Aromatic rings are most easily recognized by covering them, whereas carboxylates and hydroxyls ask for hydrogen-bond partners. The site on this DUF3892 domain-containing protein from Limosilactobacillus mixes these demands in a small area of strand, loop and helix. An antibody must bury the rings without stranding the polar groups beside them.

The target sequence is: MSSHSYQIVAIKTKYSFSDTPEDIIAVKLSFDYVESVPDVISSIKYGSTYYYTDRFGYKSEVEVVHPTHGDPYIRTKANYTTKDNLLSLPRF

The starting antibody Fv, with heavy (HC) and light (LC) variable domains, is: VH: EVKLVESGGGLVQPGGSLRLSCATSGFTFSDYSMAWVRQPPGKALEWLAFINSGSAGETTDYSASVKGRFTISRDNSQSILYLQMNTLRAEDSATYYCARRETDQPNYQYWGQGTLVTVSA VL: QVLMTQTPLSLPVSLGDQASISCRSSQSFLPPHFKNLIEWYLQKPGQSPKLLIYKASKRASGVPDRFSGSGSGTDFTLKISRVEAEDLGVYYCFQMLQGNSTFGGGTKLEIK

Numbering runs sequentially along each chain. Every structure and binding effect described here, however plausible, is a prediction and has not been measured.

At the outset, the HC holds the target's loop at S30 and F31 and the strand residue D32. The first LC loop, CDR-L1, spans target Y6, Y33 and E35 on the strands and D39, S42, S43 and Y46 on the helix. CDR-L3 reaches target H4, Y6 and F31.

The first variant combines HC N52Y in CDR-H2 with LC G99I in CDR-L3, and predicted affinity decreases sharply. HC N52 hydrogen-bonds to the backbone of target S30, while LC G99 only grazes target F31. With both enlarged, no reliable binding arrangement emerges. Crowding at this target loop is plausible, but the blame cannot be divided, and the starting design stays.

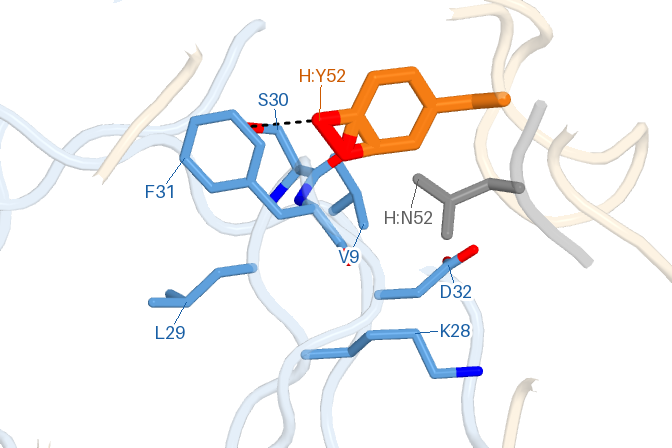
HC N52Y near target S30, F31 and D32, with the old side chain in gray, the new one in orange and target residues in blue. The close-ups each come from a single predicted structure, whose polar contacts are dashed; the text follows the consensus of the predictions, so the two can differ.

LC N36D, in CDR-L1, is computed to be favorable. Both the amide and the carboxylate hydrogen-bond to target Y33 and lie against it, while LC H33 gives up a hydrogen bond to target S43. A charged acceptor may be the stronger partner for a tyrosine hydroxyl, with almost no change in shape. This becomes the best design so far.

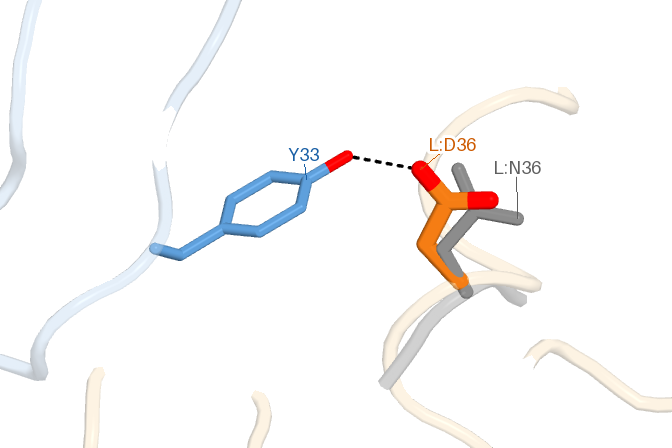
LC N36D beside target Y33.

With HC T59Q in CDR-H2, predicted affinity is essentially unchanged. Threonine brushes target S30, and the longer glutamine also brushes target Q7 and V9. The extra reach yields no firm interaction at this edge of the site, and threonine is kept.

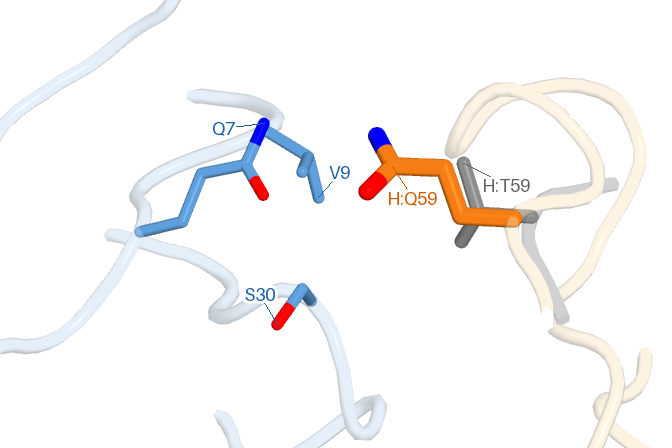
HC T59Q near target Q7, V9 and S30.

HC N52K is expected to hurt badly and is discarded. The hydrogen bond from asparagine to the target S30 backbone gives way to a complex that cannot be modelled with confidence. Lysine can donate hydrogen bonds too, but its length probably puts the donor out of register. This replacement could mean that losing N52 was also enough to upset the first variant.

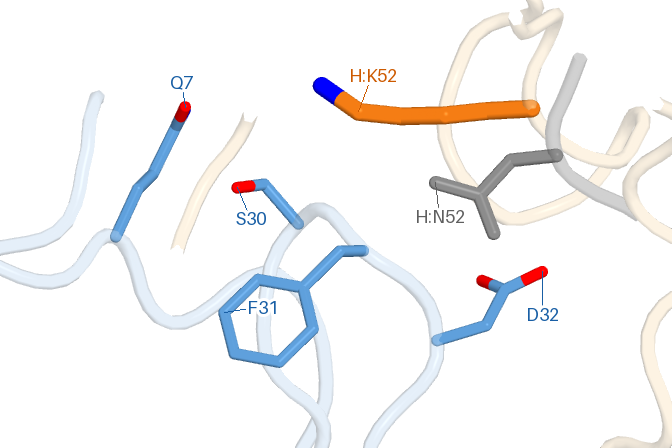
HC N52K near target S30, F31 and D32.

For LC P31D in CDR-L1, the computed effect is strongly unfavorable. Proline rests against S42, S43 and Y46 of the target helix, whereas the aspartate variant finds no dependable placement. Putting a charge against the helix and freeing a constrained backbone could both be costly, and proline stays.

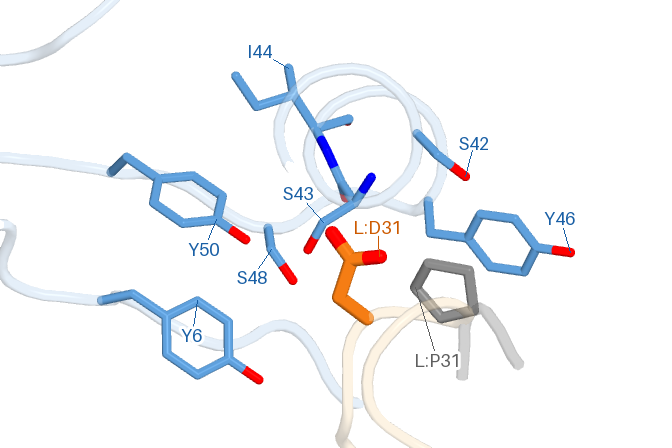
LC P31D, laid onto the earlier design's pose, near target S42, S43 and Y46.

Predicted affinity also decreases steeply with the neighboring replacement, LC L30R. Leucine lies on target Y46, but arginine settles against target M1 and H4 and makes a backbone hydrogen bond with Y6. Although HC A56 gains target V9, the CDR-L1 grip loosens: LC P31 leaves target S42, LC F34 leaves S43, and LC H33 loses its backbone bond to Y33. The new contacts seem a poor exchange for a seated loop, so leucine remains.

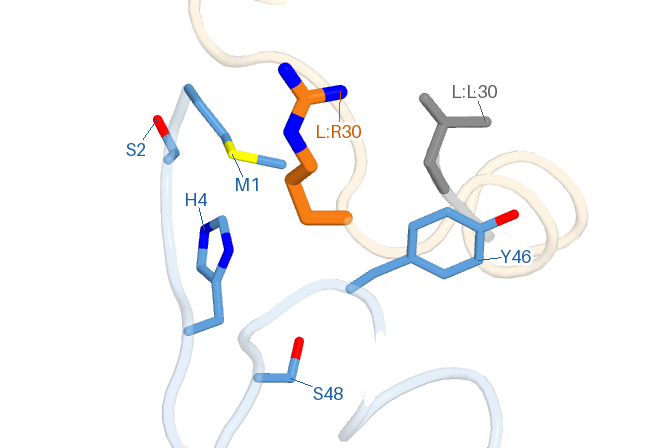
LC L30R with target M1, H4 and Y46.

LC D36Y is computed to be highly unfavorable and is not retained. Aspartate both bonds to and presses against target Y33, while tyrosine scarcely reaches it. LC H33 recovers its bond to target S43 but loses its backbone bond to Y33, and LC F34 comes off target E35. The ring appears to disturb its neighbors without pairing with the target's own.

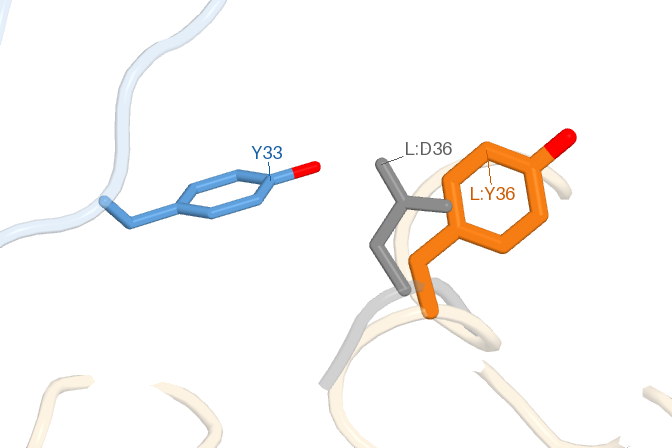
LC D36Y beside target Y33.

In CDR-H3, HC P106N increases predicted affinity. Proline has no persistent contact with the target, whereas asparagine lies against target Y33. Elsewhere, HC T103 gains a hydrogen bond to target D32, HC F50 closes on that same residue, and LC Q98 bonds to the backbone of target S5. Removing proline may let the loop settle more closely. The replacement joins LC D36 in the best design so far.

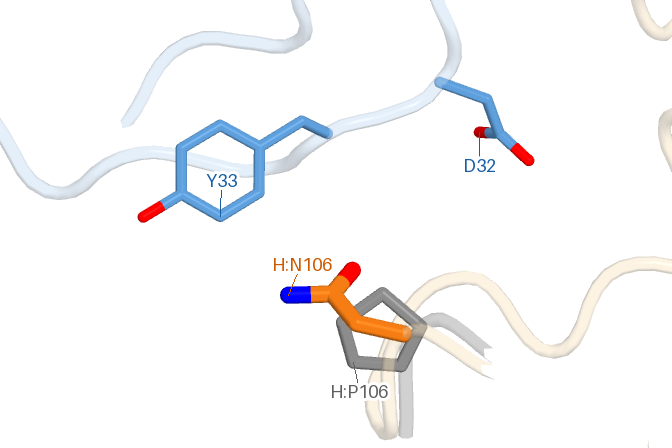
HC P106N near target D32 and Y33.

LC L30I is expected neither to help nor to hurt. Isoleucine covers target Y46 as leucine does, although the bond from LC Q98 to the target S5 backbone lapses. Moving the branch point seems to matter little, and leucine is kept.

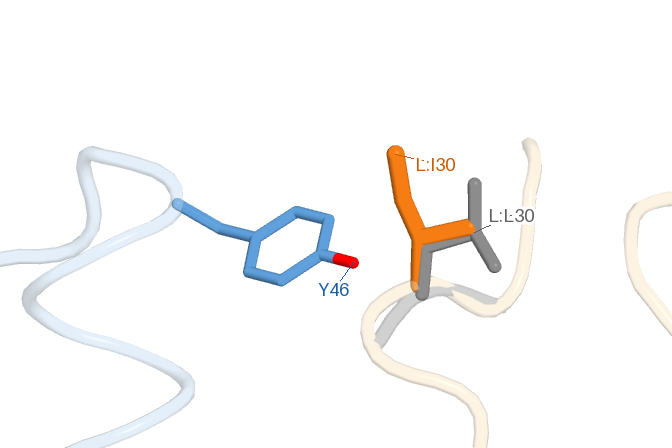
LC L30I beside target Y46.

Pairing LC P31T with LC L97E in CDR-L3 produces a large decrease in predicted affinity. Glutamate hydrogen-bonds to and lies against target Y6, which leucine only skims, but threonine trades proline's seat on the helix for glancing contacts with target Y6, S43 and S48. The antibody shifts, and despite some new contacts, LC L30 leaves target Y46, LC H33 leaves D39 and LC F34 leaves Y6. Loss of proline is a likely contributor, though the effects are not separated. Neither replacement is kept.

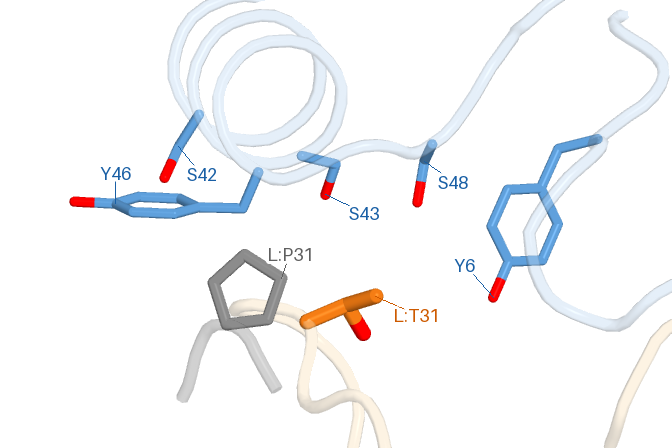
LC P31T near target Y6, S43, Y46 and S48.

LC D36W is expected to hurt severely. Where aspartate sits against target Y33, tryptophan makes only marginal contact with Y33 and D39. LC H33 again bonds to target S43, but LC L30 and P31 lose contact with helix residues Y46 and S42, and HC T103 no longer presses on target D32. As with tyrosine, bulk here seems to unsettle the surrounding interface, so aspartate stays.

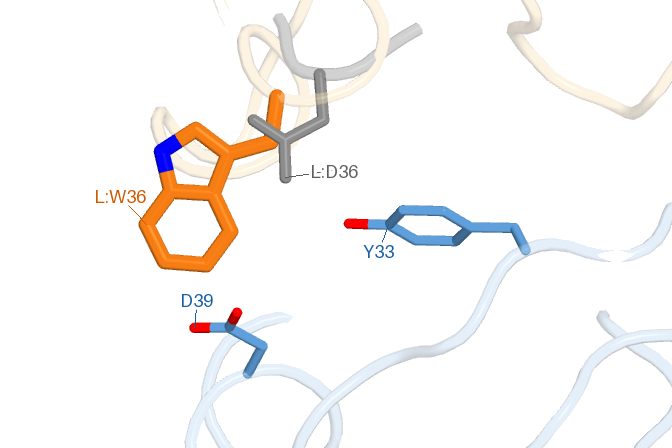
LC D36W near target Y33 and D39.

The computed effect of LC L30V is roughly neutral. Valine still reaches target Y46, and the LC Q98 bond to the target S5 backbone lapses as it does with isoleucine. The position appears to need aliphatic character more than an exact length. With nothing gained, leucine remains.

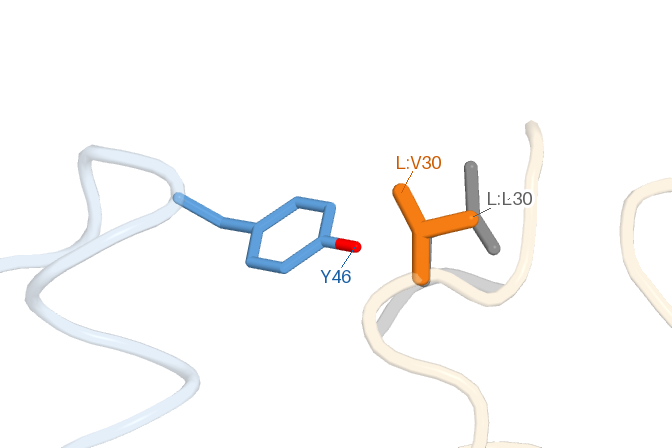
LC L30V beside target Y46.

LC M96L, in CDR-L3, decreases predicted affinity. Both side chains lie against target F31, but with leucine, nearby LC Q98 loses its hydrogen bond and packing with target H4 as well as its bond to the S5 backbone. The flexible, unbranched methionine may meet the ring while leaving the loop better placed, and it is retained.

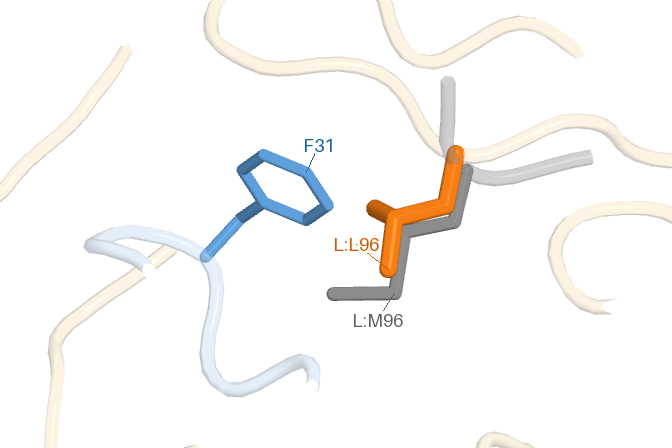
LC M96L beside target F31.

LC P31F is computed to be very unfavorable and is set aside. The antibody moves, and phenylalanine lands among target Y6, L29, F31, Y33 and E35, away from proline's place on the helix. LC L30 loses target Y46 and LC H33 loses E35, although LC H33 now bonds to target D39, LC Q98 bonds to the Q7 backbone and HC R101 meets D32. A well-surrounded ring apparently cannot make up for the displaced loop.

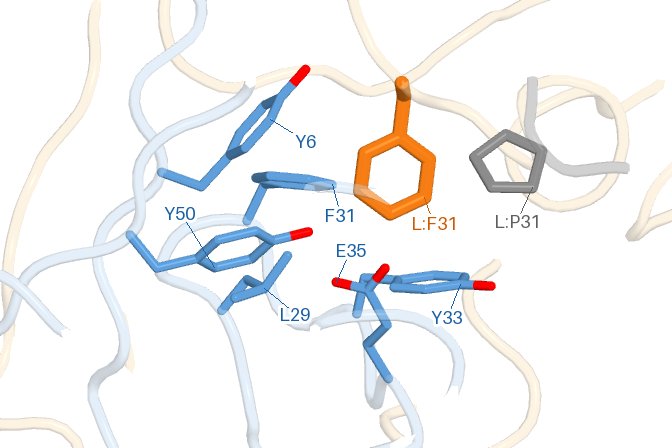
LC P31F, with the old binder laid onto the new pose, among target Y6, F31, Y33 and E35.

LC F34R, in CDR-L1, leaves predicted affinity about where it was. Phenylalanine nestles among target Y6, Y33, E35 and S43. Arginine still lies on Y6, forms a salt bridge with E35 and hydrogen-bonds to Y6, S43 and Y50. LC H33 also regains target S43, but LC D36 loses its packing on target Y33, LC L37 leaves F31 and LC Q98 releases the S5 backbone. These losses, with the cost of desolvating a charge, may cancel the polar gains. Phenylalanine is kept.

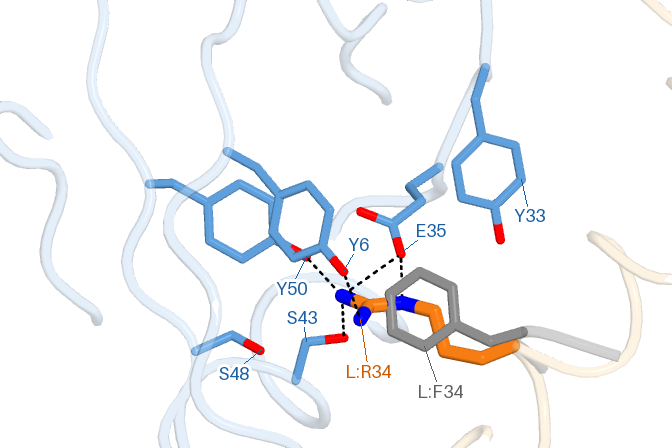
LC F34R among target Y6, E35, S43 and Y50.

Together, HC N106T and LC G99S are expected to help. Threonine touches target Y33 more lightly than asparagine does, serine grazes target F31 just as glycine does, and LC L97 now rests on target Y6. The direct contacts do not explain the gain, and neither replacement can be credited alone. Both enter the best design so far.

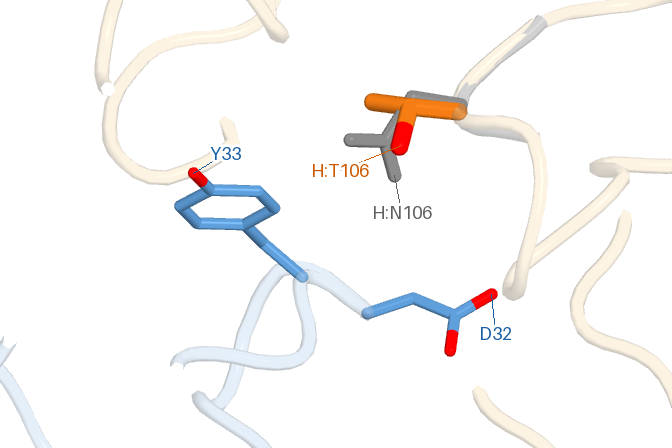
HC N106T near target D32 and Y33.

With LC P31L, predicted affinity decreases markedly. Proline's fit against target S42, S43 and Y46 is lost, and no trustworthy pose takes its place. Since a nonpolar substitute fares poorly too, proline's compact ring and backbone restraint probably matter more than hydrophobicity. It stays.

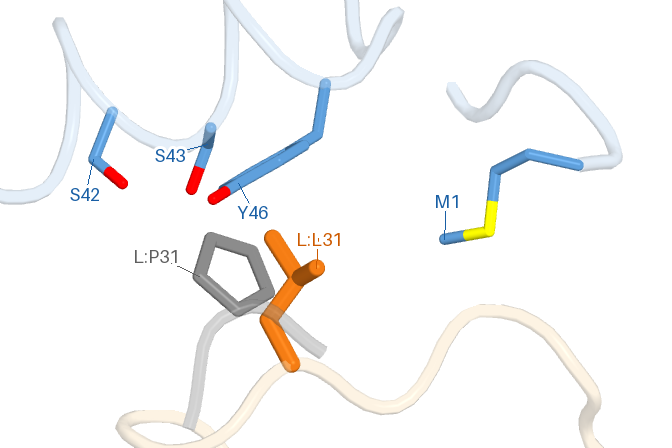
LC P31L near target S42, S43 and Y46.

Combining HC T106P with LC D36N restores the starting residues at both positions and is computed to be strongly unfavorable. Proline lies more closely on target Y33 than threonine does, while asparagine keeps its packing there but lacks aspartate's hydrogen bond. LC H33 regains target S43, yet HC T103 loses its bond to target D32, and LC Q98 loses both the S5 backbone and F31. The result agrees with the earlier gains at these positions without apportioning the loss, and the pair is dropped.

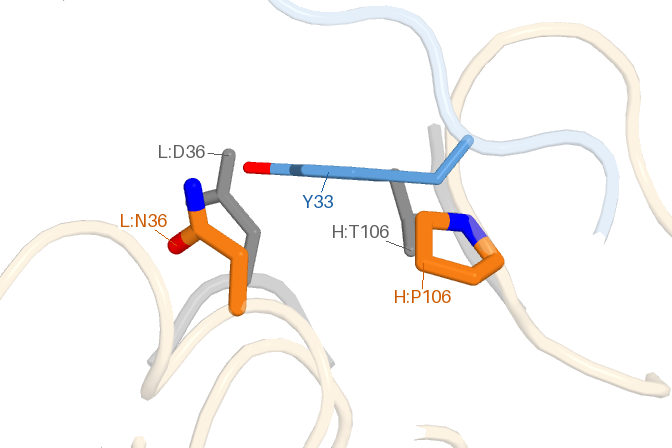
LC D36N and HC T106P around target Y33.

The best design overall carries LC N36D, LC G99S and HC P106T. Its interface is modelled with confidence, and its predicted affinity is much higher than that of the start.

Its sequence is: VH: EVKLVESGGGLVQPGGSLRLSCATSGFTFSDYSMAWVRQPPGKALEWLAFINSGSAGETTDYSASVKGRFTISRDNSQSILYLQMNTLRAEDSATYYCARRETDQTNYQYWGQGTLVTVSA VL: QVLMTQTPLSLPVSLGDQASISCRSSQSFLPPHFKDLIEWYLQKPGQSPKLLIYKASKRASGVPDRFSGSGSGTDFTLKISRVEAEDLGVYYCFQMLQSNSTFGGGTKLEIK

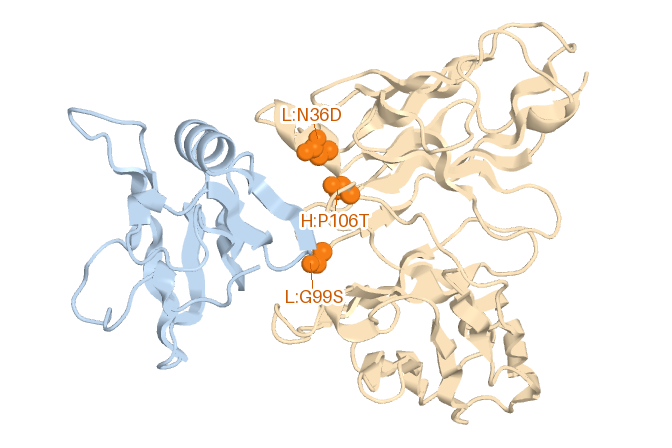
The final complex, with the target in pale blue, the binder in pale orange and side chains that differ from the start as orange spheres.

The predictions favor a binder that keeps CDR-L1 seated across the target's helix and strands. Against the helix, this means proline at LC 31 and an aliphatic residue at LC 30 for target Y46, with leucine, isoleucine and valine about equal. LC H33 bonds to target Y33 and E35, and LC 34 accepts either phenylalanine or arginine beside target Y6 and E35. At LC 36, the preferred partner for target Y33 is a small carboxylate.

Along the rest of the site, the favored arrangement has asparagine at HC 52 for the target S30 backbone and the hydroxyls of HC S33 and T103 for target D32. HC F50, LC L37 and methionine at LC 96 supply nonpolar cover for target F31, while LC Q98 bonds to target H4 and the S5 backbone. A small polar residue is preferred to proline at HC 106, with threonine there and serine at LC 99 supported only as a pair.

The changes to avoid, on these predictions, are replacing LC P31, introducing long side chains at HC 52, arginine at LC 30 or large rings at LC 36, and exchanging LC M96 for leucine. A new contact appears worthwhile only when the neighboring residues keep their hold on the target.